Researcher: The target is bacterial NrdH-redoxin: MINNVALFSRNGCHLCERAEDLVAIYLPKCRVFDVDADELHRQLYGIRIPVLVVGGEVALEGPFGETDVMKLAQSLRAQDECHDDSDHE

The starting nanobody, numbered sequentially along its chain, is: QVQLQESGGGLVQAGGSLRLSCAASGYTFSALHMGWYRQAPGKEREFVAAISPDSSTGYADSVKGRFTISRDNAKNTVYLQMNSLKPEDTAVYYCAALRTAGNRTEKYWGQGTQVTVSS

Predicted complex (target, then binder):
Amino acid sequence: MINNVALFSRNGCHLCERAEDLVAIYLPKCRVFDVDADELHRQLYGIRIPVLVVGGEVALEGPFGETDVMKLAQSLRAQDECHDDSDHE
Amino acid sequence: QVQLQESGGGLVQAGGSLRLSCAASGYTFSALHMGWYRQAPGKEREFVAAISPDSSTGYADSVKGRFTISRDNAKNTVYLQMNSLKPEDTAVYYCAALRTAGNRTEKYWGQGTQVTVSS
């Protein structure tokens, strides 16, 4: 789950810039994609950015902040711990 | 690799309806962004409709209100319901899928299915 996170973003979008900074801190494996690079993504997300997607499903969109990203990251780590026998976290 | 197979094309009279299907395999379908494009003779391929994994949709202005894209994740299939067809809708319709691979997006195309709308 935490390894399948994507952020759709656009250069010059202030909310996207903040979202990119937050994912760099809390979801460092998140892939950042230019929403305009493909017409299909642009048509789906172009007026909704920033859009954070986990496993193909939108997890956060519109204005979201540090608390939202922290809670999502914590939730994803908890899900991944169900598949990990380690107590190291 | 994602594989896409379209079906449902054919000849229909203006004002009629057709439903296109596109079966996808080779990746987790529920994570794919899916869409339909079309290409008329002598023209560039153009966007028609898109659907996200959470079933949000987008449409080209020329088809809005007449075409509906939908998906059935249990059948790994995306659909395009085309109503109120016009001769201008005559084209080869292509299913498209977007897959994220590493730090890039890969786009896959089906073979296309012909839709012909007679006046």

Modeller: All structures and binding effects here are computed predictions, with nothing measured.

Researcher: Does binding survive the binder swaps Ile51 to Val, Ser52 to Arg and Ala96 to Leu?

Modeller: In CDR2, Ser52 rests against target Leu44 and Ile51 grazes it; Ala96 has no steady contact. No, predicted binding weakens sharply, and no reliable pose emerges. Arginine may crowd that leucine, but the swaps aren't separated.

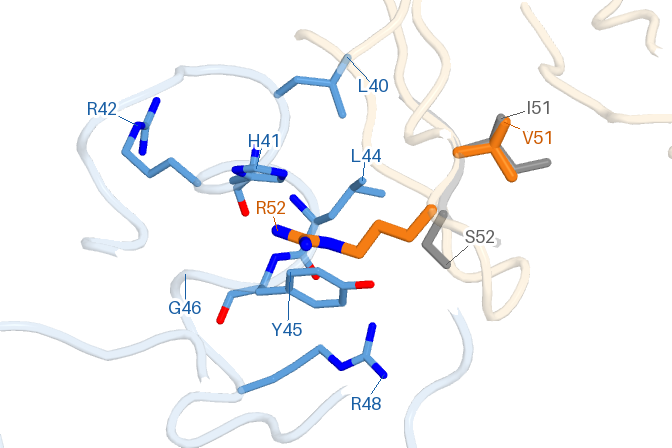
Ser52 to Arg and Ile51 to Val on the parent's pose near target Leu44, with old side chains gray, new ones orange and target residues blue. Throughout, dashed lines are the polar contacts of just the one model drawn; a bond that most other predictions lack is treated as absent in the text.

Researcher: Would Ser30 to Arg, Ser52 to Arg and Leu98 to Arg be worth keeping?

Modeller: Ser30 lacks a stable partner, Ser52 meets target Leu44, and CDR3's Leu98 nestles against target Asp38, Leu40 and His41. No, modelled binding declines steeply, leaving no convincing complex. Long, charged side chains probably suit those packed sites poorly.

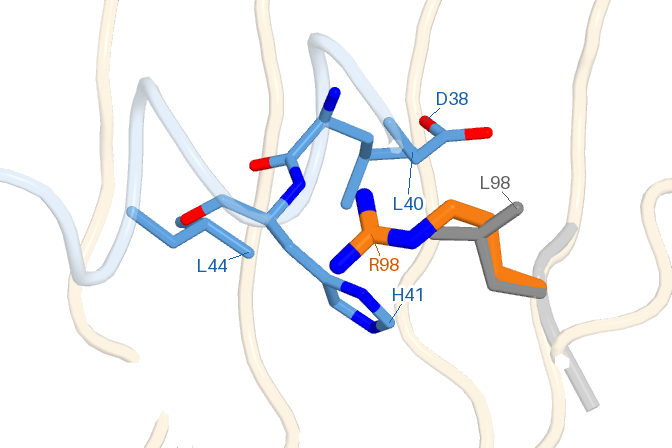
Leu98 to Arg on the parent's pose, near target Asp38, Leu40 and His41.

Researcher: Does Ala50 to Ile weaken or strengthen binding?

Modeller: CDR2's Ala50 lies against target Leu40 and Leu44. The swap weakens predicted binding, and the pose becomes uncertain. There may be little room beyond a methyl group against this helix.

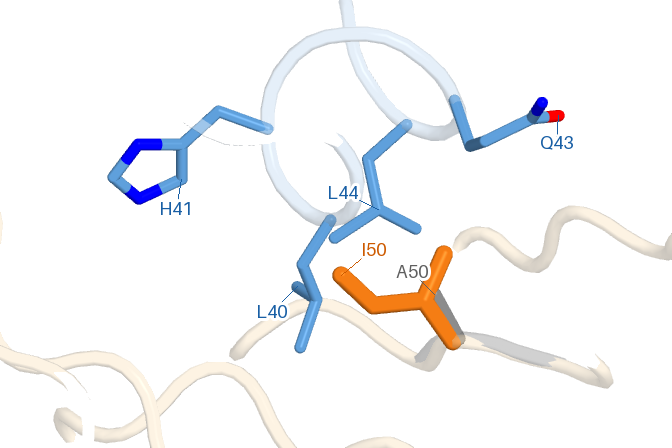
Ala50 to Ile on the parent's pose, near target Leu40 and Leu44.

Researcher: Would I regret ordering Ser52 to Tyr, Asp54 to Phe and Arg104 to Val?

Modeller: Ser52 meets target Leu44, Asp54 skims target Gly56 and Val58, and Arg104 brushes target Phe33. Probably; expected binding gets much worse, with no dependable pose. Two new rings could overcrowd CDR2.

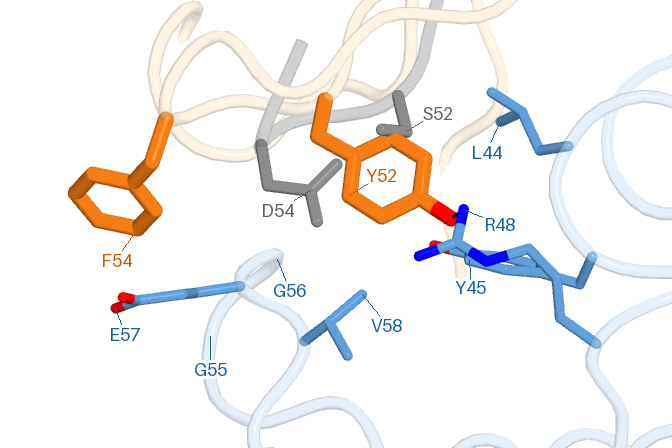
Ser52 to Tyr and Asp54 to Phe, near target Leu44, Gly56 and Val58.

Researcher: Rate Pro53 to Tyr, Ser56 to Arg and Thr57 to Ile, all in CDR2.

Modeller: Pro53 sits on target Gly56. Ser56 grazes target Leu44 and Arg48, and Thr57 only the leucine. Very harmful, the prediction says, with no clear placement. Crowding at the glycine or repulsion between arginines could contribute.

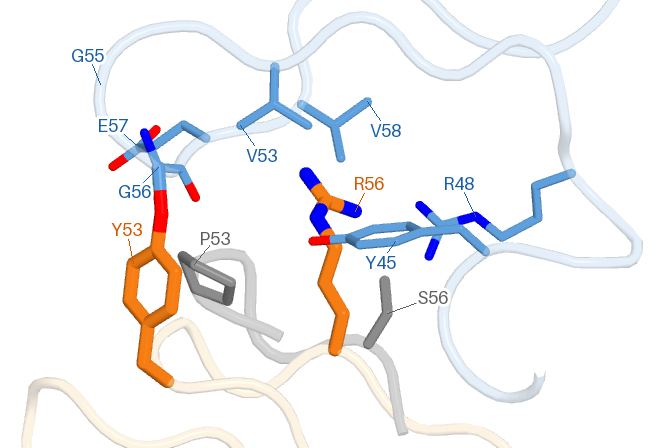
Ser56 to Arg and Pro53 to Tyr, near target Arg48 and Gly56.

Researcher: Sum up Ser52 to Tyr alone.

Modeller: This replaces only the serine against target Leu44. A large predicted decline. No trustworthy pose remains, suggesting that this spot cannot hold a ring.

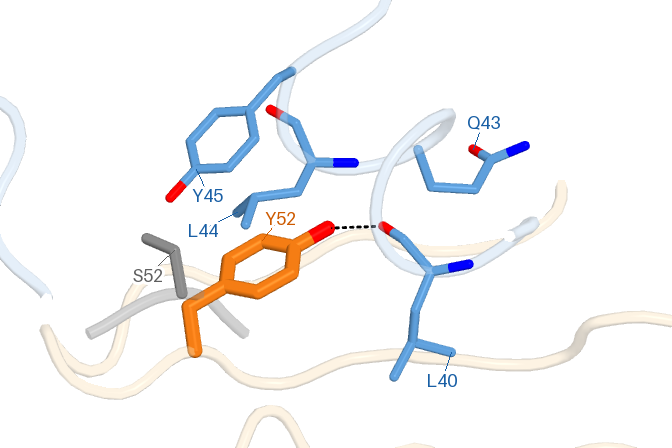
Ser52 to Tyr, near target Leu44 and Tyr45.

Researcher: Does binding survive Asn103 to Asp intact?

Modeller: Asn103, in CDR3, lightly touches target Arg31 and Phe33. Yes, predicted binding is essentially intact. Aspartate keeps those faint contacts, perhaps too loosely for its charge to matter.

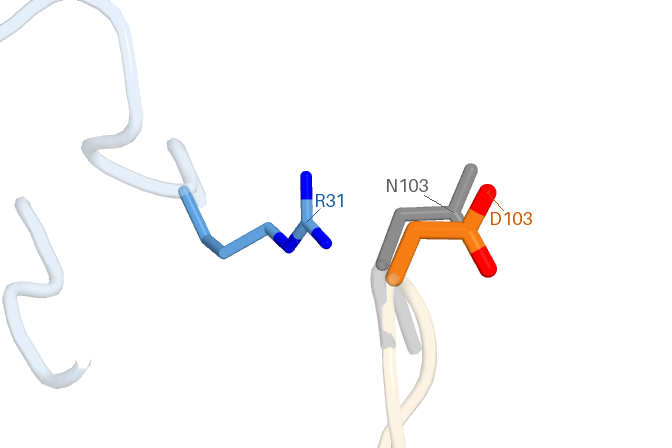
Asn103 to Asp, near target Arg31.

Researcher: Is Gly102 to Asp worth adopting?

Modeller: Gly102 skims the same target pair. Not especially; computed binding barely changes. The aspartate finds no lasting partner, so target Arg31 apparently offers no easy salt bridge. The starting design remains the parent.

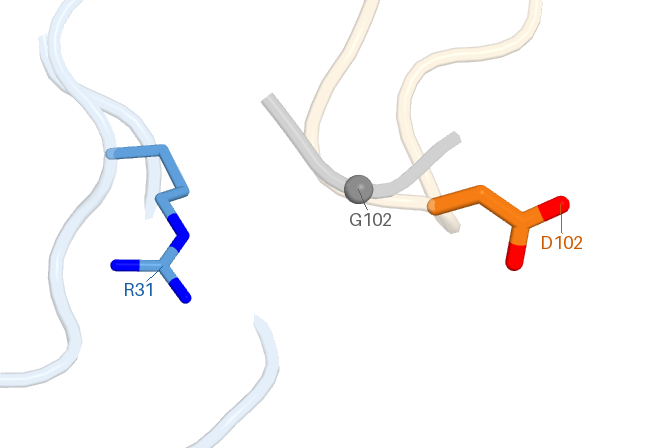
Gly102 to Asp, near target Arg31.

Researcher: Do Asp54 to Tyr, Leu98 to His and Lys107 to Asp weaken or strengthen binding?

Modeller: Asp54 grazes target Gly56 and Val58, Leu98 contacts target Asp38, Leu40 and His41, and Lys107 forms a salt bridge with that Asp38. They greatly weaken predicted binding, leaving the pose unresolved. Charge reversal plausibly turns attraction into repulsion, though any of the swaps could matter.

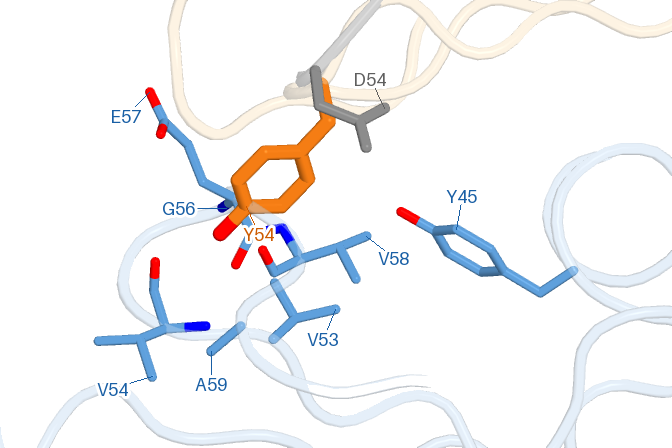
Asp54 to Tyr on the parent's pose, near target Gly56, Glu57 and Val58.

Researcher: Would I regret Ala31 to Leu?

Modeller: Ala31, in CDR1, makes no consistent contact. No, it greatly improves predicted binding, and this becomes the parent. Leucine reaches target Gly55, while target Leu40 trades contact with binder Ala50 for framework Tyr37 and Phe47. The longer side chain may cover exposed backbone and help reseat the binder.

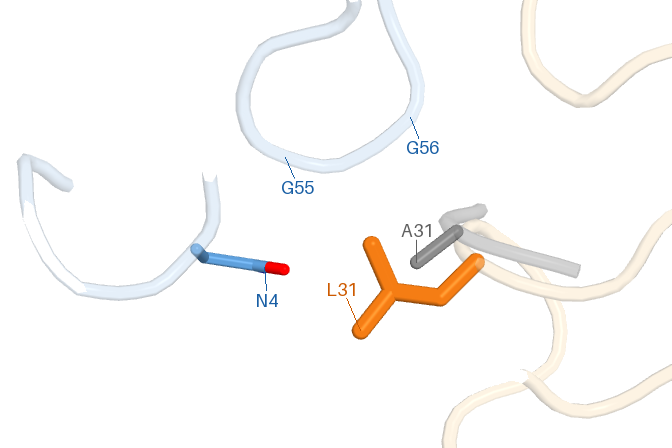
Ala31 to Leu, near target Asn4, Gly55 and Gly56.

Researcher: How do you rate Leu31 to Tyr?

Modeller: Leu31 leans on target Gly55. Most likely very harmful to modelled binding. Tyrosine keeps that contact and adds target His88, and binder Ala50 regains target Leu40, but binder Asp54 loses a hydrogen bond to target Val58's backbone. The ring may push CDR2 out of position.

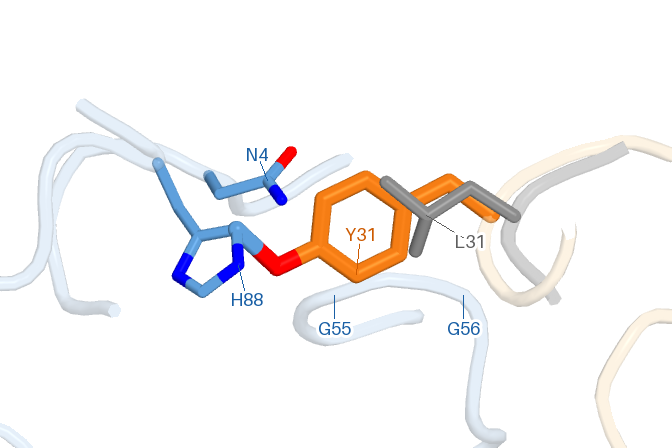
Leu31 to Tyr, near target Gly55 and His88.

Researcher: Briefly, what follows from Ile51 to Leu?

Modeller: Ile51 only brushes target Leu44. A steep predicted decline. Leucine brushes it too, so direct contacts don't explain this. Binder Asp54 gains a salt bridge to target Arg48 but loses target Glu57 and the Val58 backbone bond, hinting at a shifted loop.

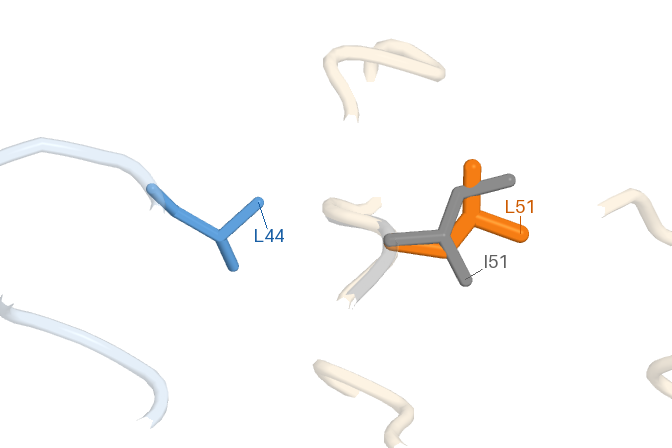
Ile51 to Leu, near target Leu44.

Researcher: Does binding hold up under Ser56 to Gln?

Modeller: In this parent, Ser56 hydrogen-bonds to target Arg48. Yes, expected binding is about the same. Glutamine keeps the bond, so either polar side chain seems adequate. The parent retains serine.

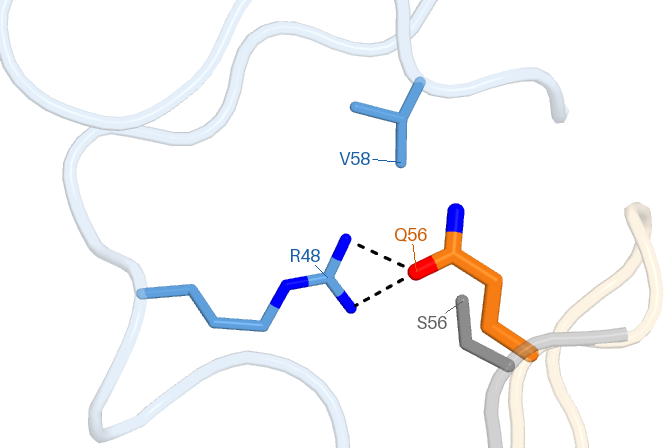
Ser56 to Gln, near target Arg48 and Val58.

Researcher: Would Arg104 to Tyr be worth keeping?

Modeller: CDR3's Arg104 just reaches target Phe33. Not especially; predicted binding hardly moves, and arginine stays. Tyrosine's contact is equally slight, probably too marginal for useful ring stacking.

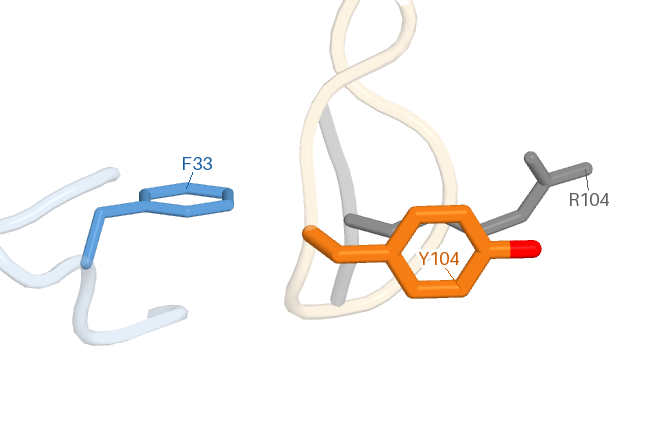
Arg104 to Tyr, near target Phe33.

Researcher: Does Thr100 to Leu weaken or strengthen binding?

Modeller: Thr100, in CDR3, lies against target Phe33. It strengthens predicted binding greatly and joins Leu31 in the parent. Leucine contacts both target Phe8 and Phe33, and its backbone hydrogen-bonds to target Arg31. A larger nonpolar side chain probably covers this aromatic strand surface better.

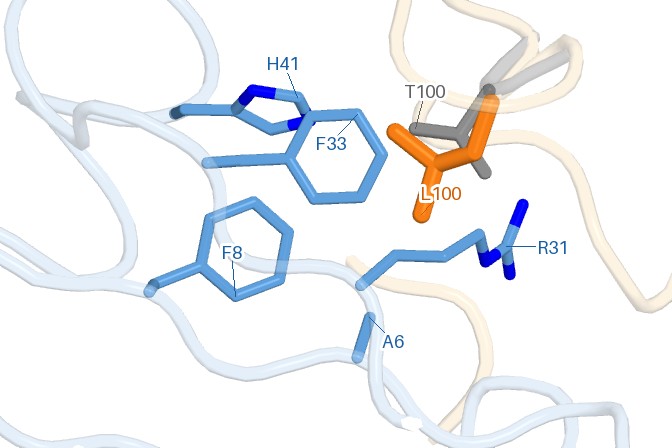
Thr100 to Leu, near target Phe8, Arg31 and Phe33.

Researcher: Is His33 to Pro a swap I'd regret?

Modeller: CDR1's His33 presses against target His41, Leu44 and Tyr45, hydrogen-bonding to the tyrosine. Probably; computed binding gets far worse. Proline only grazes those residues and target Leu40, and binder Leu31 loses target Gly55. Binder Asp54 leaves target Glu57 for a salt bridge with target Arg48. Proline's constrained backbone may distort CDR1.

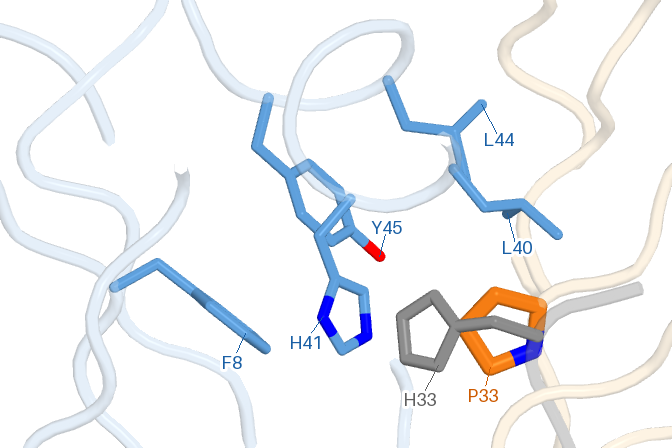
His33 to Pro, near target His41, Leu44 and Tyr45.

Researcher: Rate a round combining Thr28 to Pro, His33 to Val and Thr105 to Ile.

Modeller: CDR1's Thr28 has no regular contact, His33 holds the target residues just described, and CDR3's Thr105 skims target Phe33 and His41. Beneficial, by prediction, and all three enter the parent. Pro28 remains without a partner, Val33 settles against target Leu40 and Leu44, and Ile105 against target Phe33 and His41. Nonpolar packing may outweigh the lost hydrogen bond, but no single swap can take the credit.

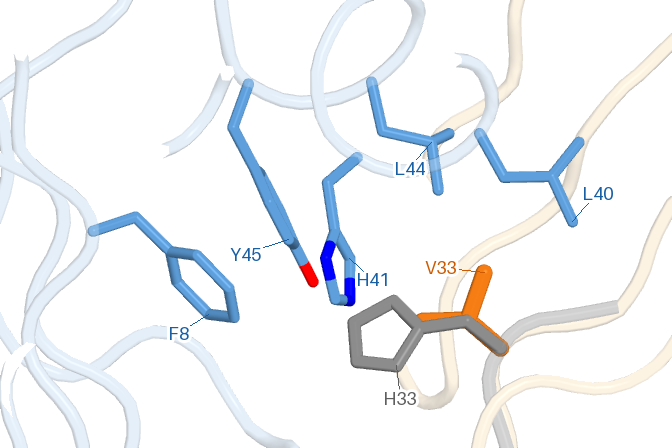
His33 to Val, near target Leu40 and Leu44.

Researcher: Describe Ser52 to Phe.

Modeller: Ser52 now fits against target Leu44 and Tyr45. A severe predicted decline, so serine stays. No credible pose is found. As with tyrosine, and perhaps arginine, bulk is the likely problem.

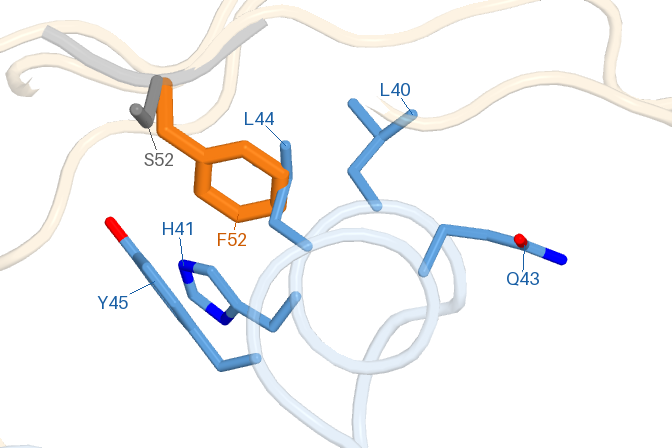
Ser52 to Phe on the parent's pose, near target Leu44 and Tyr45.

Researcher: Which design ranks best overall?

Modeller: The one carrying Pro28, Leu31, Val33, Leu100 and Ile105, predicted to bind far better than the start, with a confidently modelled interface: QVQLQESGGGLVQAGGSLRLSCAASGYPFSLLVMGWYRQAPGKEREFVAAISPDSSTGYADSVKGRFTISRDNAKNTVYLQMNSLKPEDTAVYYCAALRLAGNRIEKYWGQGTQVTVSS

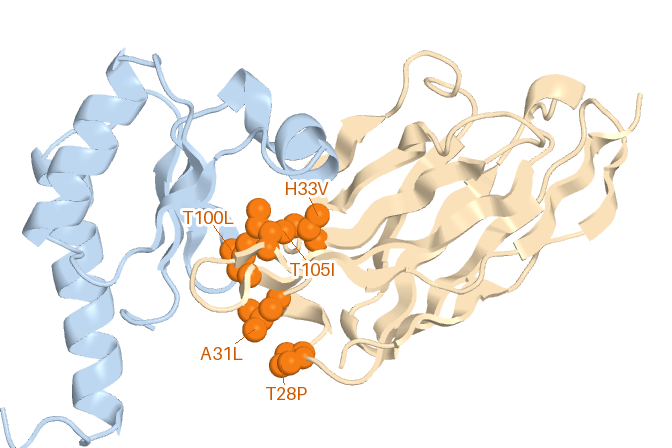
The whole final complex, target pale blue and binder pale orange, with side chains that differ from the start as orange spheres.

Researcher: What does this target want from a binder?

Modeller: The predictions favor medium-sized nonpolar side chains, most clearly Leu31 over target Gly55 and Leu100 on target Phe8 and Phe33. Val33 and Ile105 fit that theme, though their support comes from a combined round. Binder Tyr37, Phe47 and Leu98 surround target Leu40, while small Ala50 and Ser52 accommodate target Leu44.

Around that core, the favored design keeps Lys107 paired with target Asp38, Asp54 bonded to target Val58's backbone, and a polar residue at binder position 56 for target Arg48. The swaps tried at binder positions 102 to 104 make little predicted difference.

In the binder, the predictions argue against bulk at 50 or 52, tyrosine at 31, proline at 33 and even the conservative leucine at 51.